Scientist: The target is a flavin reductase from Acidobacteriota: MSGPPIEKRQFRSACAMFATGVTIVTAMAADGSAEGMTVNSFTSVSADPPQVLLCVDRHARMHDVFREGSFFAVNVLSESQREISTRFASPVEDRFSGVDWTAGETGAPLFPSTLAFFECAVRQTVVAGDHTIVIGEVVRLRATPGRPLLFFGSGYQRLGE

The starting minibinder is: SKQLQRDIDLVKEGIQVIVRDIQTASRQLKKFKRDLKAKIGSKKDNKRKVKKQKKVIARLLDLRNRVVRPLIELKKEKAVADAAEAANQ

Predicted structure:
Amino acid sequence: MSGPPIEKRQFRSACAMFATGVTIVTAMAADGSAEGMTVNSFTSVSADPPQVLLCVDRHARMHDVFREGSFFAVNVLSESQREISTRFASPVEDRFSGVDWTAGETGAPLFPSTLAFFECAVRQTVVAGDHTIVIGEVVRLRATPGRPLLFFGSGYQRLGE
Amino acid sequence: SKQLQRDIDLVKEGIQVIVRDIQTASRQLKKFKRDLKAKIGSKKDNKRKVKKQKKVIARLLDLRNRVVRPLIELKKEKAVADAAEAANQ
């Protein structure tokens, strides 16, 4: 049985009921600067070969970084990293000002004290409505035990006891 | 093997040099763009410097891409060699 058209607000409200971790996706832009944005659409895709995906708004400033043959990193945030998450979701001109980071083996920026990181090569992009699906092959990763930064109900949350 | 690990280490060092060169070139590009916007010095010279620096950065990014791909293959090759050595012990 078909229902009425789905409003954007209704769709987002329903999506907000799916609890996620929080990531910052980073890369080197065409002008050689570090770029990054907060993303909660990260998903594992394949174990062999190791692949992940994320979804990027087609109008995001960082969208054009994700081209075939380029590299990016996924920085999985710990519960203590809410401030950097907020910063990389904001319209601030230079998100990296005053932020510590190091270049990974691919050159993509990595933040210290994250719960995990994935260094990825872009393998495929797929336009899907107002977003582009970016599929990356994982070329290096590290995970450290700890408590995650969570996002649920359009707000930041902490893992319970 | 020991030789594969040495090759991996050399390539990793090379990538870090390229990344530092990209960062340096990017800072210089920002300087030329600021000078152009603030009308400091010759407008013609600063436009030329911006254009040239963009090309330098593009070449360095392409070089980084061409070096990282072999690193990935070397690491796969070393993993296979390491597994074969472990199976013989």

Colleague: All structures and effects on binding here are computed predictions, not measurements.

Scientist: What does I22→D do in the first round?

Colleague: Predicted binding is greatly reduced. I22, on the binder's first helix, rests against the target's M28 and G32, while the aspartate variant has no reliable placement. Burying a charge against that nonpolar patch is probably costly.

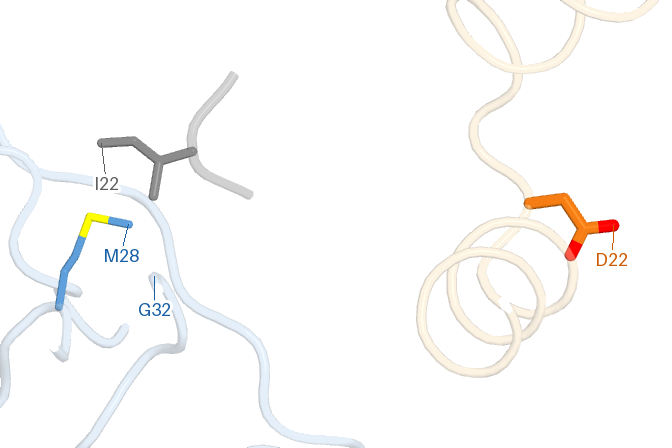
I22→D laid onto the earlier pose near M28 and G32, with the old side chain gray, the new one orange and target residues blue. Throughout, dashed lines are the polar contacts of just the one model drawn; the discussion ignores those that don't recur across predictions.

Scientist: And K30→L, farther along that helix?

Colleague: It reduces predicted binding. The lysine only grazes the target's S33, and leucine makes no lasting contact. So small a contact change doesn't explain the loss.

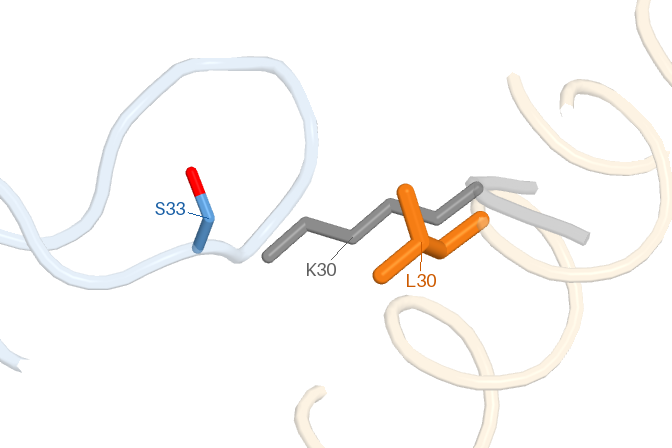
K30→L beside the target's S33.

Scientist: What about L71→F, on the second helix?

Colleague: Predicted binding is essentially unchanged. Leucine skims the target's E105, whereas the larger ring lies against it, and binder R69 gains packing and a backbone hydrogen bond at the target's G69. The added contacts bring no clear benefit, so the starting design remains the template.

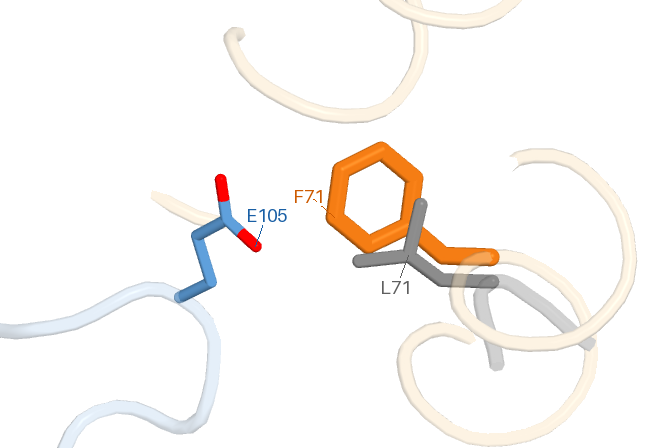
L71→F beside the target's E105.

Scientist: How does I57→M fare?

Colleague: Predicted binding is sharply reduced. I57, on the second helix, sits against the target's loop residue D31, and with methionine the binder cannot be placed with confidence. The longer side chain may not fit beside that loop.

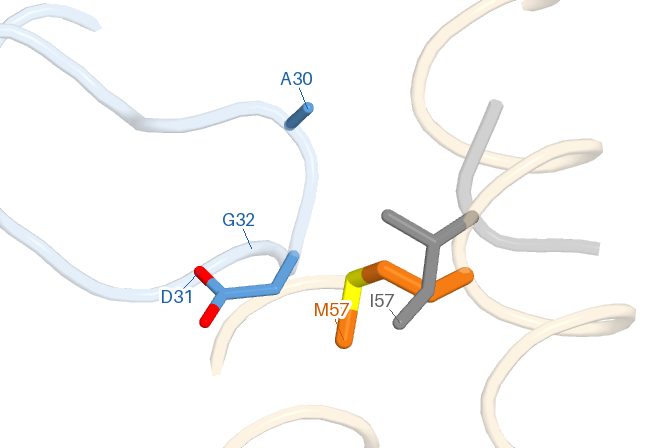
I57→M near the target's A30, D31 and G32.

Scientist: What happens with K30→R?

Colleague: This reduces predicted binding, although arginine brushes the target's S33 just as lysine does. Keeping the positive charge is apparently not enough, and the contacts don't reveal why lysine beats both replacements.

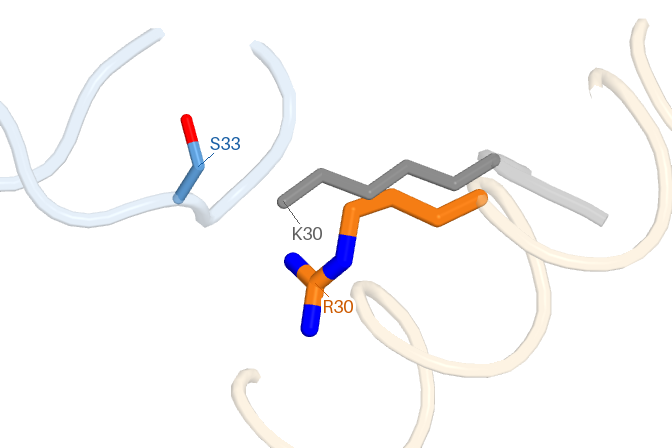
K30→R beside the target's S33.

Scientist: And S26→V, in the first helix?

Colleague: The reduction in predicted binding is large. Serine hydrogen-bonds to the target's backbone at D31 and S33 while nestling against G32. Valine keeps the G32 contact but has no hydroxyl for those bonds. Binder L29 and I57 also lose D31, and I22 loses M28, suggesting that serine anchors this whole region.

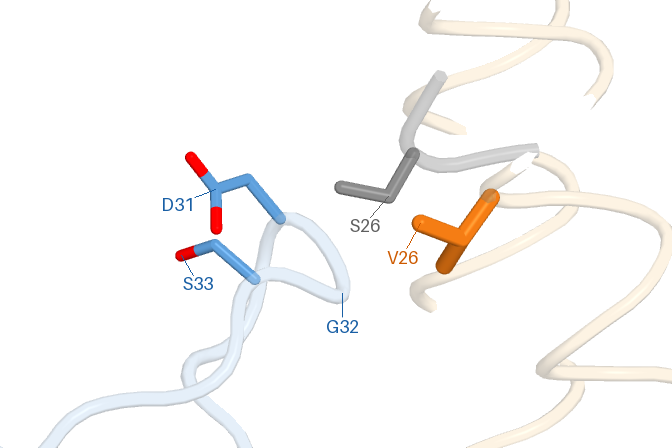
S26→V near the target's D31, G32 and S33.

Scientist: What comes of L61→G?

Colleague: Predicted binding is much reduced. The second helix loses leucine's contact with the target's A30. Binder I22 also leaves M28 and R64 leaves F71, though R69 gains a hydrogen bond to G69. Glycine's flexibility may unsettle the helix, beyond simply removing a contact.

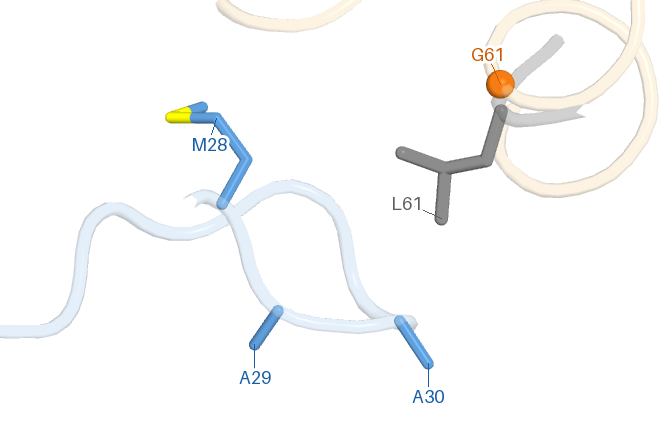
L61→G near the target's M28, A29 and A30.

Scientist: How about R64→K, on the same helix?

Colleague: Predicted binding is improved, and this becomes the template. Lysine keeps arginine's hydrogen bond to the target's T106 backbone but gives up its contact with F71. Binder I72 now meets that ring and R69 bonds to the G69 backbone, while K76 loses its salt bridge to E137. The slimmer side chain may let the helix settle more comfortably.

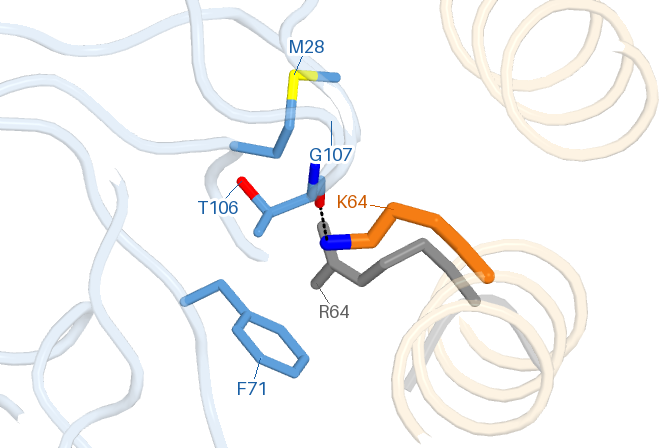
R64→K near the target's M28, F71, T106 and G107.

Scientist: And P70→F?

Colleague: It improves predicted binding, so the template now carries both K64 and F70. Neither proline nor phenylalanine touches the target consistently, but binder V19 picks up contact with the target's M28. The effect is probably indirect: proline interrupts helical hydrogen bonding, and replacing it may steady the second helix.

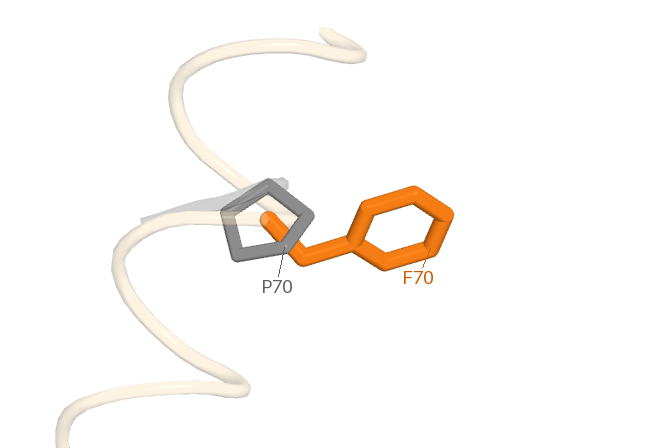
P70→F, with no target residue close enough to draw.

Scientist: What does I57→A do to that template?

Colleague: It leaves predicted binding about unchanged, and the template stays. Alanine still reaches the target's D31. Binder A58 gains a backbone-to-backbone hydrogen bond with A30, L61 meets M28 and R69 meets F71. In exchange, Q16 loses its bond to A103, S26 its bond to D31, and V19 its M28 contact. Position 57 seems to tolerate shortening better than lengthening.

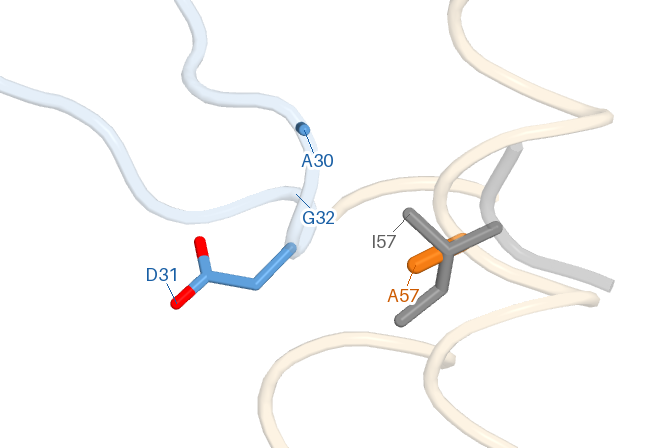
I57→A near the target's A30, D31 and G32.

Scientist: And R69→Q, on the second helix?

Colleague: Predicted binding is effectively unchanged. Arginine's hydrogen bond to the target's G69 backbone disappears, and glutamine only brushes F71. That bond looks dispensable, so it is an unlikely explanation for the gain from R64→K. The template keeps arginine.

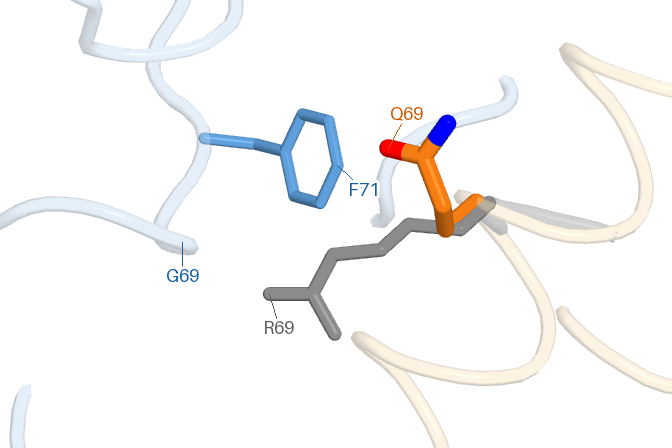
R69→Q near the target's G69 and F71.

Scientist: What about I15→Y, on the first helix?

Colleague: Predicted binding is strongly reduced. Isoleucine lies just within reach of the target's E105 and G107. Tyrosine presses on E105 and hydrogen-bonds to the G104 and G107 backbone, while binder L61 gains M28 and R69 gains F71. However, K12 loses its packing and salt bridge with E105, and Q16 its bond to A103. The ring appears to displace more valuable interactions than it adds.

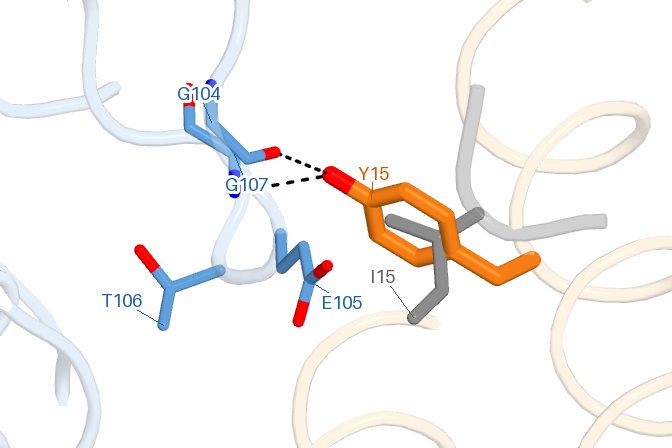
I15→Y near the target's G104, E105, T106 and G107.

Scientist: And I15→W?

Colleague: That also greatly reduces predicted binding. Tryptophan leans on the target's E105 and binder L61 gains M28, but K12 stops packing against E105, and Q16 loses its bonds to A103 and G104. Both aromatics disturb the same neighbours, which suggests crowding.

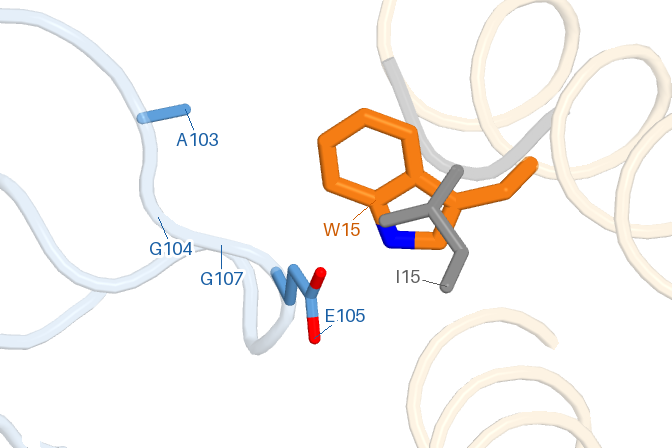
I15→W near the target's A103, G104, E105 and G107.

Scientist: How does L61→S turn out?

Colleague: Predicted binding is roughly unchanged, and the template keeps leucine. Serine loses the contact with the target's A30, and the binder adopts a different pose. Leucine is therefore not indispensable, though the shift and the newer template complicate comparison with glycine.

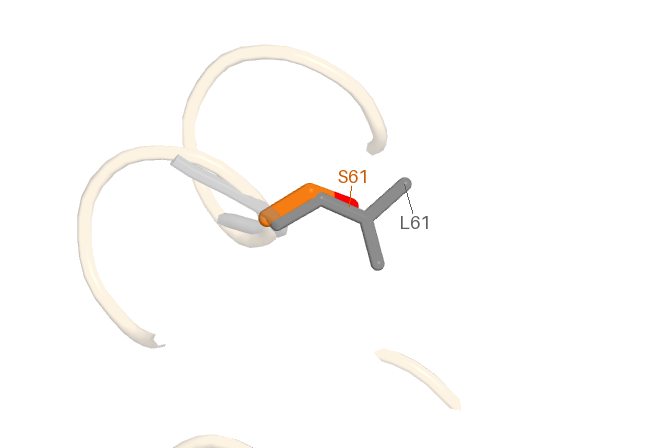
L61→S with the old binder laid onto the new pose and no target residue close enough to draw.

Scientist: What about I72→V, on the second helix?

Colleague: Again, predicted binding is about unchanged. Isoleucine fits against the target's hydrophobic F71 and V139, while the shorter valine holds no consistent contact. The pose changes here too, so this doesn't show that the packing is unimportant in the original arrangement. The template retains I72.

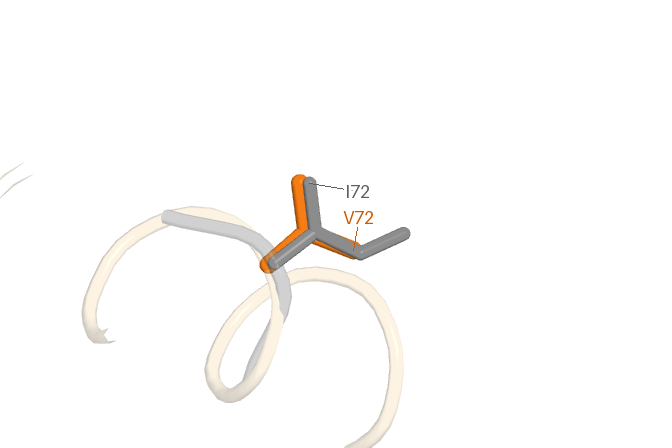
I72→V with the old binder laid onto the new pose and no target residue close enough to draw.

Scientist: And N65→L, on that helix?

Colleague: Predicted binding is reduced. Both side chains lie against the target's F71, but with leucine, binder K64 loses its hydrogen bond to T106. Leucine might seem a natural partner for an aromatic ring, yet it may nudge its neighbour out of position.

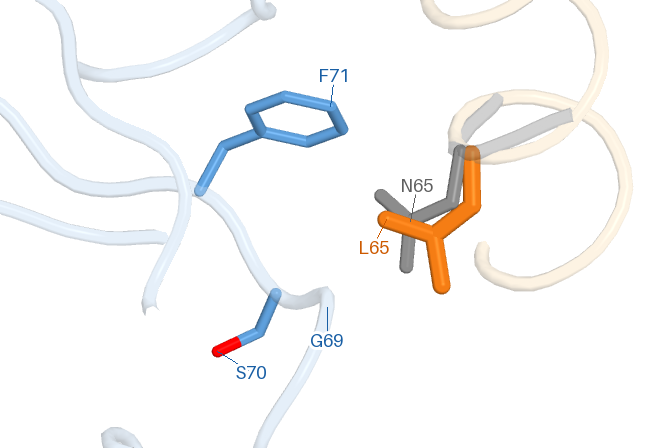
N65→L near the target's G69, S70 and F71.

Scientist: What does K12→R do, in the first helix?

Colleague: Predicted binding is essentially unchanged, so lysine stays. Arginine reproduces both the packing and the salt bridge with the target's E105, suggesting that either long, positive side chain serves.

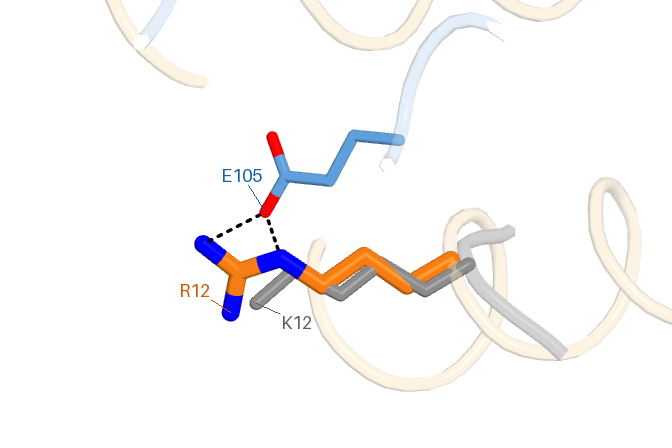
K12→R beside the target's E105.

Scientist: Which design is best overall?

Colleague: The one with R64→K and P70→F, which has a confidently modelled interface and greatly improved predicted binding over the start: SKQLQRDIDLVKEGIQVIVRDIQTASRQLKKFKRDLKAKIGSKKDNKRKVKKQKKVIARLLDLKNRVVRFLIELKKEKAVADAAEAANQ

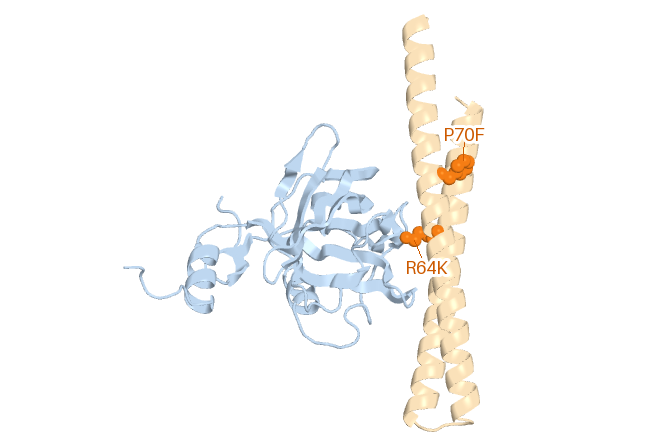
The final complex, with the target pale blue, the binder pale orange and the side chains that differ from the start as orange spheres.

Scientist: What does this target want from a binder?

Colleague: The predictions favor nonpolar side chains at binder V19 and I22 against the target's M28, and a small hydroxyl at S26 for the D31 and S33 backbone. Around the target's E105 they favor lysine or arginine at 12, with K75 also forming a salt bridge and Q16 bonding to the A103 and G104 backbone.

On the second helix, they favor K64 reaching the T106 backbone, and phenylalanine over proline at 70. Binder N65, V68 and I72 cover the target's F71, while isoleucine or alanine at 57 fits against D31. Binder L61 meets A30, and Q23 meets W101, though Q23, V19, Q16, V68 and K75 are never substituted here.

The predictions argue against aspartate at 22, valine at 26, aromatic bulk at 15, methionine at 57, glycine at 61, leucine at 65, and leucine or arginine at 30. They favor preserving the existing hydrogen bonds of Q16, S26 and K64 over adding bulk to make more contacts.